# A nanobody interface on a bacterial thioesterase

## The surface under the binder

The binder, a nanobody, covers a mostly helical patch of a bacterial thioesterase, a member of a class of enzymes that cleave thioester bonds. The sequence used may be one domain of the protein. Every structure and every outcome below is computed; no binding has been measured.

Target sequence: MNSSPTTMPFQAYEAVVSDDWIDLNDHLNARYYGDLIYQAHELLSVRLGFDQAYVDATQHSKVVAESHLRYEREIRRGARIGVRSWLLAVDDKRLHFAHELLDLTGGFRAAFAEQLDLHVDLTARRVAPMPVALRDRLAALAETGRVAAGAAALPVGGAVRGVTI

Starting nanobody sequence: QVQLVETGGGLVQAGGSLRLSCVASGGISSFKSMGWFRQAPGKERDFVAGINLKLGITYYQDSVKGRFTISRDNAKNTVYLQMNSLKPEDTAVYYCKAADGPLSSGFGSRDVWGRGTLVTVSS

Predicted structure:
């Protein structure tokens, strides 16, 4: 795969809030905050190597085990938004992420999420360790993610279980 | 019961364009995402482009950004891949996928694949 190096925070995408997403109060309906963050999580996951080719070759994947989403501020109709994402920690079986949903028009964070994923063997239907080469590459990237998260003063820690940062 | 039928493949010279179509018989309302994958001989099936059907957000593998565009027509239950500035390394069988979750998960209970359409780019 021939791609640019992944940097932290990962800048998943930008979009303009669609009129289809608006509630009766002219704000982004709360049901879409999670959807927007999850789309960024999927994009980062693919960038990290958790894609169809990985599943085809190994019969392994990762699945969401825990998620915590904090709704911080309302987003108005027509706002430009973006999502920033960090890989914060990886061990043999677990991956810890943080995500920010940003209102770029207003210049503020609208939501913050932490997420714990587990690496799984899809055939055995159980948690399984990552291949060592993958785990080591992701652990190195997570070190840069922790540095970037510290520089951004992210409120990371305690929201999800199972990974020592 | 959803079937995906790809059309639009064929032979094209480098620098040319093709537009692939994927028609979802039985509708697309139960799926969260659709996209395109490709498989060159002897290689794994690679992601090319995807669309979140709820949000309309599109995303691409780096090697095709700026050259390929995914789009949809909800009234026709169709997803398109416009492929411009084609290169010999784009030669592959292109598959449409629809998923009830992320395209990258690989094992959704209702994930559906098309049968593929061959794109050959000659130098």
């Amino acid at each position: 795969m021939n791609s640019s190096p992944t940097t932290m925070p990962f800048q998943a995408y930008e979009a303009v809030v669609s009129d289809d997403w608006i509630d009766l109060n002219d704000h982004l309906n709360a049901r879409y905050y999670g959807d927007l963050i999850y789309q960024a999580h999927e994009l980062l996951s693919v960038r990290l190597g958790f894609d169809q080719a990985y599943v085809d070759a190994t019969q392994h994947s990762k699945v969401v085990a825990e998620s915590h989403l904090r709704y911080e501020r309302e987003i108005r109709r027509g706002a430009r938004i973006g999502v920033r994402s960090w890989l914060l920690a990886v061990d043999d079986k677990r991956l810890h992420f943080a995500h920010e949903l940003l209102d770029l028009t207003g210049g503020f964070r609208a939501a913050f999420a932490e997420q714990l994923d587990l690496h799984v063997d899809l055939t055995a239907r159980r948690v399984a360790p990552m291949p060592v080469a993958l785990r080591d590459r992701l652990a190195a990237l997570a070190e840069t993610g922790r540095v970037a998260a510290g520089a951004a003063a992210l409120p990371v820690g305690g929201a999800v279980r199972g990974v020592t940062i | 019961q959803v079937q995906l039928v790809e059309t639009g493949g064929g032979l094209v010279q480098a620098g040319g364009s093709l537009r692939l179509s994927c028609v979802a018989s039985g509708g697309i309302s139960s799926f969260k995402s659709m996209g395109w994958f490709r498989q060159a001989p002897g290689k794994e099936r690679d992601f090319v482009a995807g669309i979140n059907l709820k949000l309309g957000i599109t995303y691409y593998q780096d090697s095709v950004k700026g050259r390929f565009t995914i789009s949809r027509d909800n009234a026709k239950n169709t997803v398109y891949l416009q492929m411009n500035s084609l290169k010999p390394e784009d030669t592959a069988v292109y598959y449409c996928k629809a998923a009830d979750g992320p395209l990258s998960s690989g094992f959704g209970s209702r994930d559906v694949w098309g049968r593929g359409t061959l794109v050959t780019v000659s130098s």

Residues are numbered sequentially along each chain, not by an antibody scheme. The target patch mixes greasy and charged features. Trp21, Tyr32 and Leu36 offer hydrophobic and aromatic surface beside the acidic Asp35, while Gln39, Glu42, Leu43 and Val46 continue the helical face. Gln52 and Leu122 lie towards another edge.

In the starting model, the binder's CDR2 places Leu55 on Trp21, Tyr32, Asp35 and Leu36, and Lys54 forms a salt bridge with Asp35. Framework residue Asp62 pairs with target Arg47. CDR3 reaches Glu42, Gln52 and Leu122. Each variant below is built on the reference, meaning the best design so far, and replaces it only if it is predicted to be better.

## CDR2 and the CDR3 tip

The first variant, L55P/I57A/F107L, changes two CDR2 positions and one in CDR3. In the reference, Leu55 covers Trp21, Tyr32, Asp35 and Leu36 of the target, Ile57 sits against Tyr13, and Phe107 rests on Leu122. Predicted affinity is far lower, and the reference stands. The model finds no reliable placement for this binder, so there are no new contacts to interpret. Reduced hydrophobic side chains at 55 and 57 may contribute, but the three mutations cannot be separated.

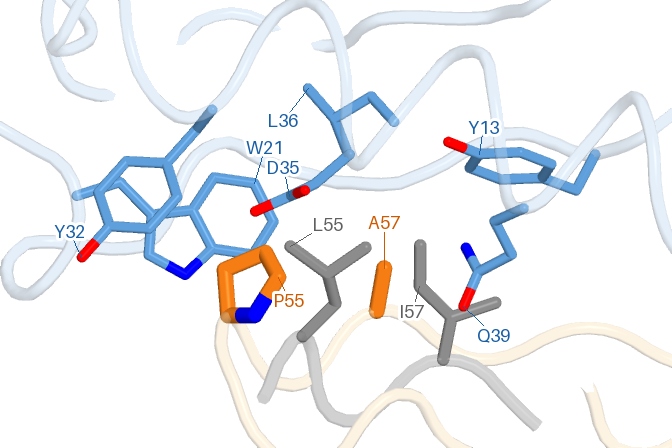
Close-up of L55P/I57A with target residues Tyr13, Trp21, Tyr32, Asp35, Leu36 and Gln39; the old side chains are gray, the new ones orange and the target blue. Dashes in these pictures mark polar contacts in a single prediction; the description keeps to bonds found in a majority of the models.

N52S/Y59W/L103F comes next. Asn52 hydrogen-bonds to target Gln39, Tyr59 packs against Gln39 and Leu43, and the backbone of Leu103 hydrogen-bonds to Glu42. The variant underperforms the reference in silico and is not carried forward. Ser52 keeps the bond to Gln39 and Trp59 stays on Leu43, but Phe103 moves onto Val46 and its backbone bond to Glu42 disappears. The whole pose shifts, and binder residues Phe37 and Pro102 lose contacts with Gln52 and Tyr38. The added aromatic bulk may be hard to accommodate, though no single mutation can be blamed.

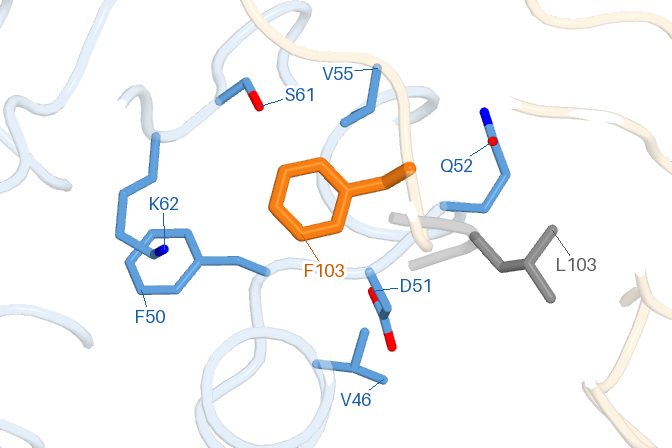
Close-up of L103F, with the old binder laid onto the new pose, beside target residues Val46, Phe50, Asp51, Gln52, Val55, Ser61 and Lys62.

S104L changes one CDR3 residue. Ser104 lies near Glu42, Val46, Phe50, Asp51, Gln52 and Val55 of the target but makes only marginal contact with them. The mutation is expected to help, and Leu104 enters the reference. It now packs against Val46, while its backbone hydrogen-bonds to Glu42 and to the backbone of Gln52. Elsewhere, binder Gln61 gains contact with Met1. The likely reason is that a hydrophobic side chain suits Val46 better than a small polar one.

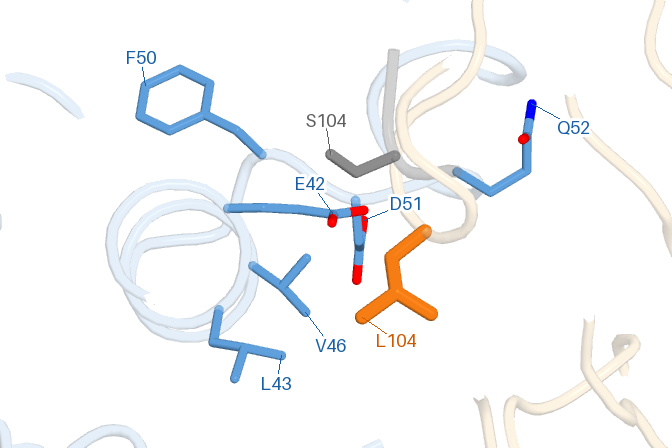
Close-up of S104L with target residues Glu42, Leu43, Val46, Phe50, Asp51 and Gln52.

## Tyr59, Leu55 and Phe107

Y59I tests CDR2 position 59 alone. In the current reference, Tyr59 packs against target Leu43. Predicted affinity is lower, so tyrosine stays. Ile59 still touches Leu43, but binder Gln61 loses Met1 and Phe107 loses Val55. Isoleucine preserves the greasy contact without tyrosine's aromatic ring or hydroxyl, which may account for the drop.

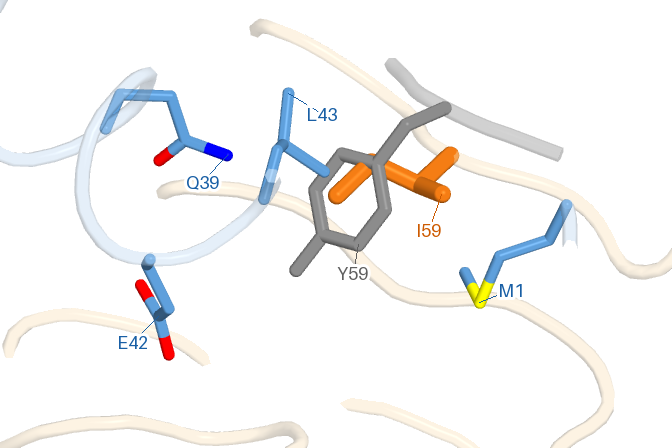
Close-up of Y59I with target residues Met1, Gln39, Glu42 and Leu43.

L55G/F107Y pairs a CDR2 mutation with one in CDR3. Leu55 still spans Trp21, Tyr32, Asp35 and Leu36, while Phe107 packs against Val55, Ser61 and Leu122. The pair is expected to hurt badly, and the reference is unchanged. No trustworthy pose emerges from which to read new contacts. Glycine has no side chain to cover the hydrophobic surface that Leu55 occupies, a plausible cause, although this pair does not isolate it.

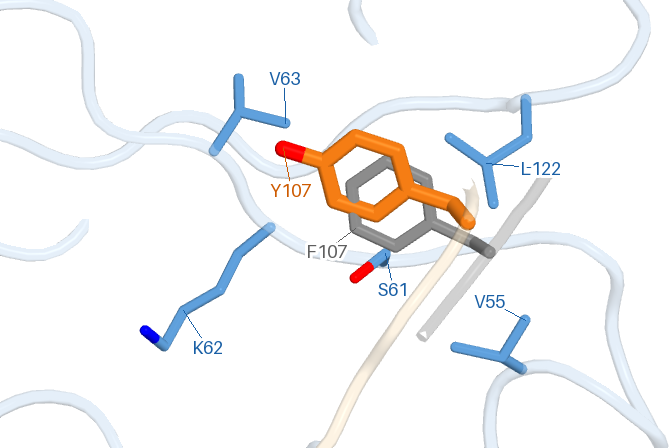
Close-up of F107Y with target residues Val55, Ser61, Lys62, Val63 and Leu122.

Y59R/F107D places charge at two positions that contact hydrophobic target residues: Tyr59 sits on Leu43, and Phe107 on Val55, Ser61 and Leu122. In silico, the variant falls far short of the reference, which is retained. Once more the predicted placement is too uncertain to yield contacts. Charged side chains are a poor match for Leu43, Val55 and Leu122, but the share of each mutation is unknown.

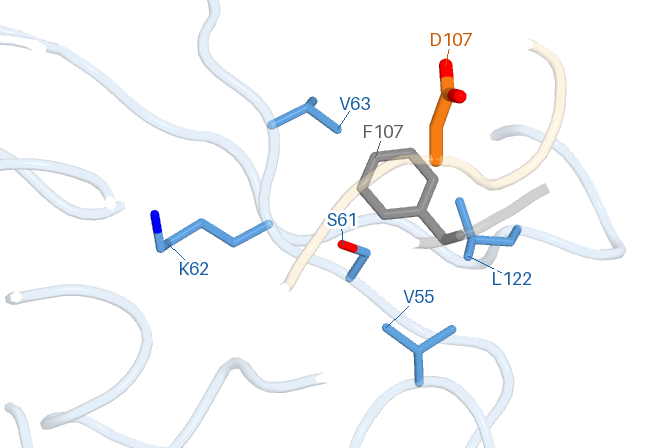
Close-up of F107D with target residues Val55, Ser61, Lys62, Val63 and Leu122.

## Along CDR3

K97M/L103M/G106D alters three CDR3 residues. Lys97 hydrogen-bonds to target Gln52, as does the backbone of Gly106, and the backbone of Leu103 bonds to Glu42. Predicted affinity is much lower, and none of the mutations is kept. The binder's position is left unresolved, so the fate of these bonds is unknown. Replacing glycine with a larger, charged residue at 106 is one possible source of trouble, not an isolated one.

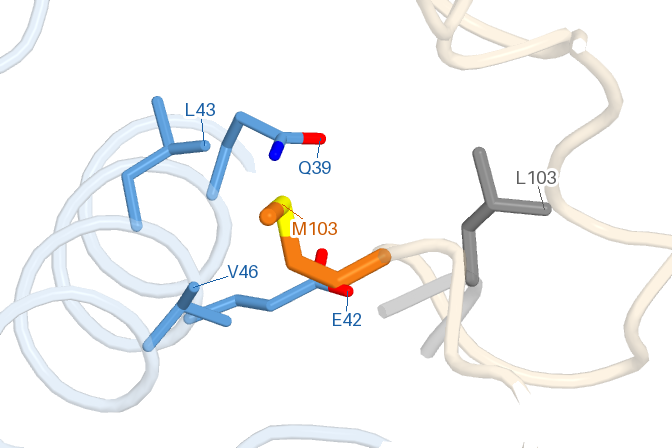
Close-up of L103M, with the variant laid onto the earlier design's pose, beside target residues Gln39, Glu42, Leu43 and Val46.

F107A trims a single side chain, the one that packs against Val55, Ser61 and Leu122. The variant is predicted to perform about as well as the reference, which therefore remains in place. Ala107 makes only marginal contact with Ser61, Val63 and Leu122, and binder Gln61 loses Met1. The contacts alone do not explain why so much lost packing costs so little.

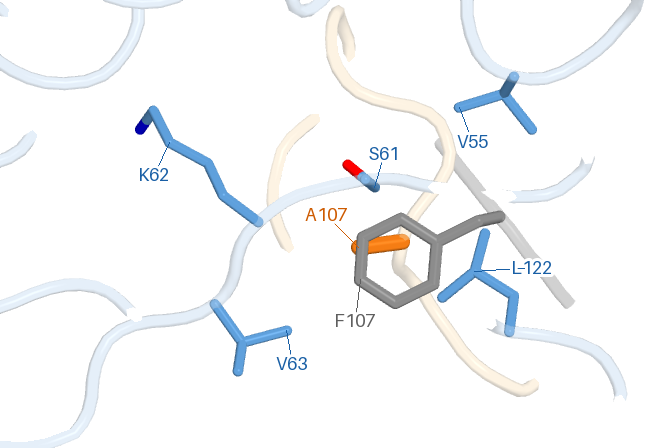
Close-up of F107A with target residues Val55, Ser61, Lys62, Val63 and Leu122.

P102R/F107Y changes two CDR3 positions. Pro102 packs against Glu42, and Phe107 against Val55, Ser61 and Leu122. This variant outperforms the reference in silico, and both mutations are carried forward. Arg102 remains on Glu42 and its side chain adds hydrogen bonds to Ser61 and to the backbone of Lys62. Tyr107 keeps Val55 and Leu122, while binder Ile57 gains Gln39. Arginine's positive charge suits acidic Glu42, though the gain cannot be assigned to either mutation.

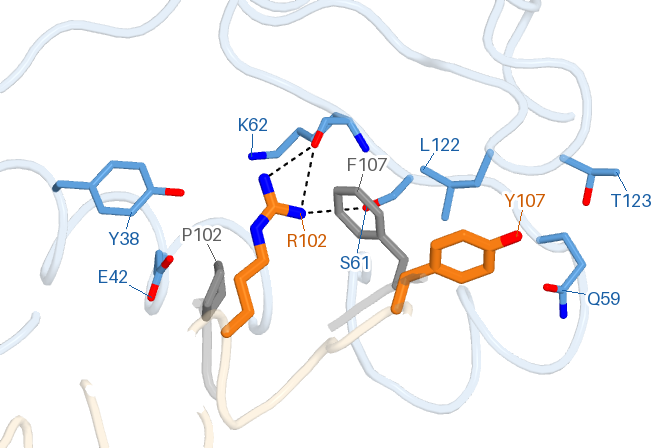
Close-up of P102R/F107Y with target residues Tyr38, Glu42, Gln59, Ser61, Lys62, Leu122 and Thr123.

G106R/Y107F acts on neighbouring residues. The backbone of Gly106 hydrogen-bonds to Gln52, and Tyr107 packs against Val55 and Leu122. The result is a large predicted loss, so Gly106 and Tyr107 stay. Arg106 does pack against Gln52 and form a salt bridge with Asp56, and Phe107 retains both of tyrosine's contacts. However, Arg102 exchanges its bonds to Ser61 and the Lys62 backbone for one to Tyr38, and Lys54 no longer packs against Asp35. The bulk of Arg106 may disturb its surroundings more than its new salt bridge repays.

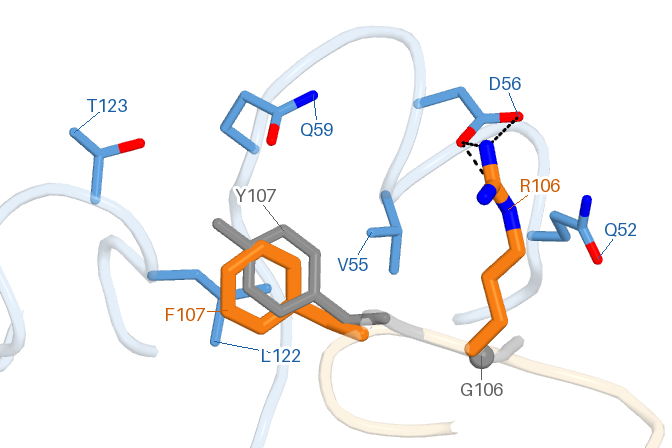
Close-up of G106R/Y107F with target residues Gln52, Val55, Asp56, Gln59, Leu122 and Thr123.

R102A removes the side chain that packs against Glu42 and hydrogen-bonds to Ser61 and the Lys62 backbone. Alone, this mutation is expected to hurt, and Arg102 is retained. Ala102 only grazes Tyr38 and Glu42. Lys97 regains its bond to Gln52 and the backbone of Leu103 its bond to Glu42, but Ile57 loses Gln39. Alanine is probably too small, and lacks the polar groups, to replace what arginine provides.

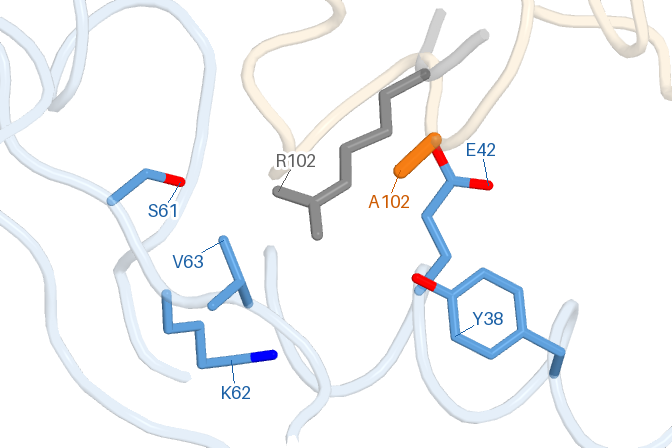
Close-up of R102A with target residues Tyr38, Glu42, Ser61, Lys62 and Val63.

## CDR1 and the CDR3 base

K32R/R102P/D111S combines a CDR1 mutation with two in CDR3, one of which restores the starting proline. Lys32 and Asp111 have no steady target contact; Arg102 has the contacts just described. Predicted affinity is higher, and all three mutations join the reference. Arg32 and Ser111 still make no steady contact. Pro102 keeps Glu42 but gives up the bonds to Ser61 and Lys62. In compensation, the backbones of Asp62 and Leu103 hydrogen-bond to Asn2 and Glu42, and Tyr107 reaches Ser61. Other contacts are lost, including the Gly106 backbone bond to Gln52, so the contact changes do not clearly explain the gain or show which mutation matters.

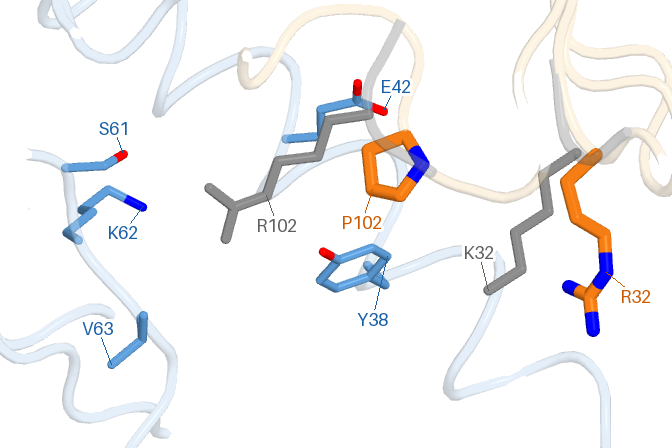
Close-up of K32R/R102P with target residues Tyr38, Glu42, Ser61, Lys62 and Val63.

## Leu55 and the 104–105 pair

L55I exchanges one aliphatic residue for another where Leu55 covers Trp21, Tyr32, Asp35 and Leu36. Predicted affinity is essentially level, and leucine remains. Ile55 keeps all four contacts and adds a backbone hydrogen bond to Trp21, while Asp62 loses its bonds to Asn2 and Ser4. Similar size and hydrophobicity probably make the two residues interchangeable here.

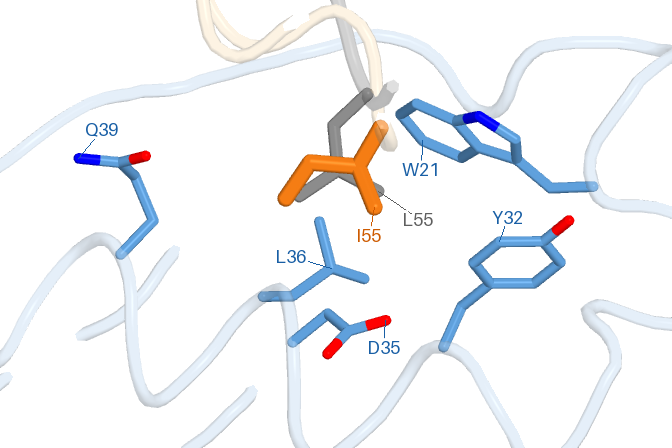
Close-up of L55I with target residues Trp21, Tyr32, Asp35, Leu36 and Gln39.

S105D adds a negative charge to CDR3. Ser105 lies loosely near Glu42, Phe50, Asp51, Gln52 and Val55. The mutation is expected to hurt severely, and serine is kept. Asp105 stays close to the same residues, and to Ser61 and Lys62, without a firm contact; Ile57 also loses Gln39. Repulsion from acidic Glu42 and Asp51 is the likely problem.

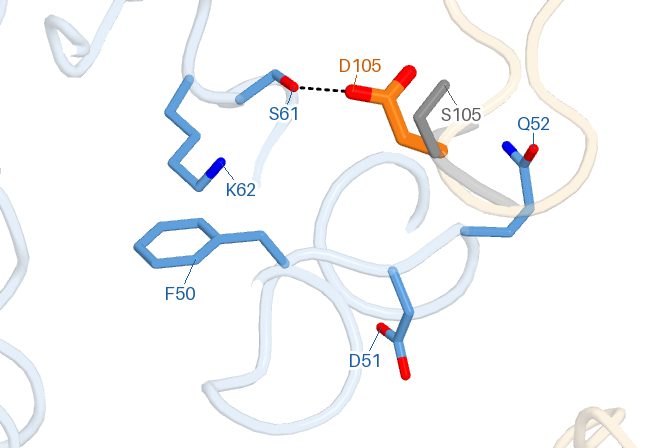
Close-up of S105D with target residues Phe50, Asp51, Gln52, Ser61 and Lys62.

L55W/P102Y enlarges two side chains, Leu55 on its four-residue patch and Pro102 on Glu42. It underperforms by a wide margin in silico, leaving the reference as it was. Yet Trp55 touches the same four residues and Tyr102 adds Tyr38. Losses appear elsewhere: Ile57 from Gln39, the Asp62 backbone from Asn2, and Tyr107 from Ser61. The contacts do not account for so large a drop; excess bulk is only a possibility.

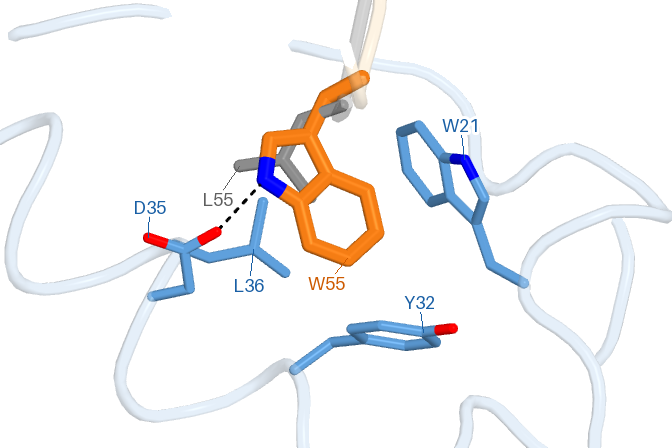
Close-up of L55W with target residues Trp21, Tyr32, Asp35 and Leu36.

L104T/S105G alters adjacent CDR3 residues. Leu104 packs against Val46 and makes backbone bonds to Glu42 and Gln52, while Ser105 sits loosely nearby. Predicted affinity is far lower, and neither mutation is adopted. The pose shifts: Thr104 moves to Phe50 and Asp51, Gly105 makes no firm contact, and the Leu103 backbone loses Glu42. A new salt bridge between Arg32 and target Asp35 does not offset this. Losing the hydrophobic match to Val46 is a plausible cause, though the pair leaves it unproven.

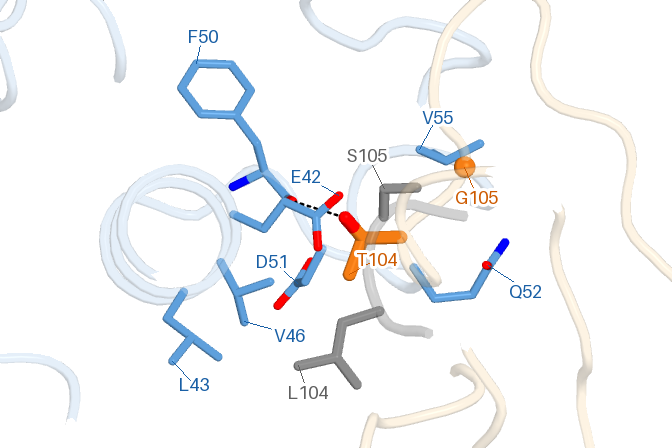
Close-up of L104T/S105G with target residues Glu42, Leu43, Val46, Phe50, Asp51, Gln52 and Val55.

## The resulting design

The overall best is therefore the reference set by K32R/R102P/D111S. It differs from the starting nanobody by K32R, S104L, F107Y and D111S, and its predicted affinity is far higher.

Final nanobody sequence: QVQLVETGGGLVQAGGSLRLSCVASGGISSFRSMGWFRQAPGKERDFVAGINLKLGITYYQDSVKGRFTISRDNAKNTVYLQMNSLKPEDTAVYYCKAADGPLLSGYGSRSVWGRGTLVTVSS

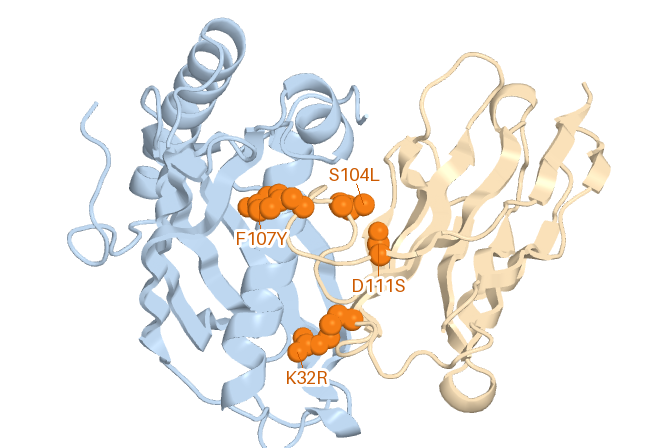
The whole final complex, with the target pale blue, the binder pale orange and the side chains that differ from the start shown as orange spheres.

## What this target wants from a binder

The predictions favor a medium-sized aliphatic residue at binder position 55, over Trp21, Tyr32, Asp35 and Leu36. Leucine and isoleucine are level, while proline, glycine and tryptophan appear only in combinations that fare far worse. Position 104 favors leucine against Val46: it beats serine on its own, and threonine fails badly alongside S105G.

Position 59 favors tyrosine on Leu43, since isoleucine alone is worse and tryptophan and arginine occur only in losing combinations. Position 102, facing Glu42, accepts proline or arginine in the better designs; alanine in place of arginine is worse. Position 107 is more forgiving: tyrosine is in the final design and alanine matches phenylalanine, but aspartate appears in a variant that does far worse.

Near Glu42 and Asp51, a new negative charge at position 105 is best avoided. Glycine at 106 also looks worth keeping, because both variants that put a charged residue there drop sharply, although other mutations accompany each. Lys54 facing Asp35 and Asp62 facing Arg47 pair opposite charges sensibly, but neither was varied. The contributions of Arg32 and Ser111 remain unresolved.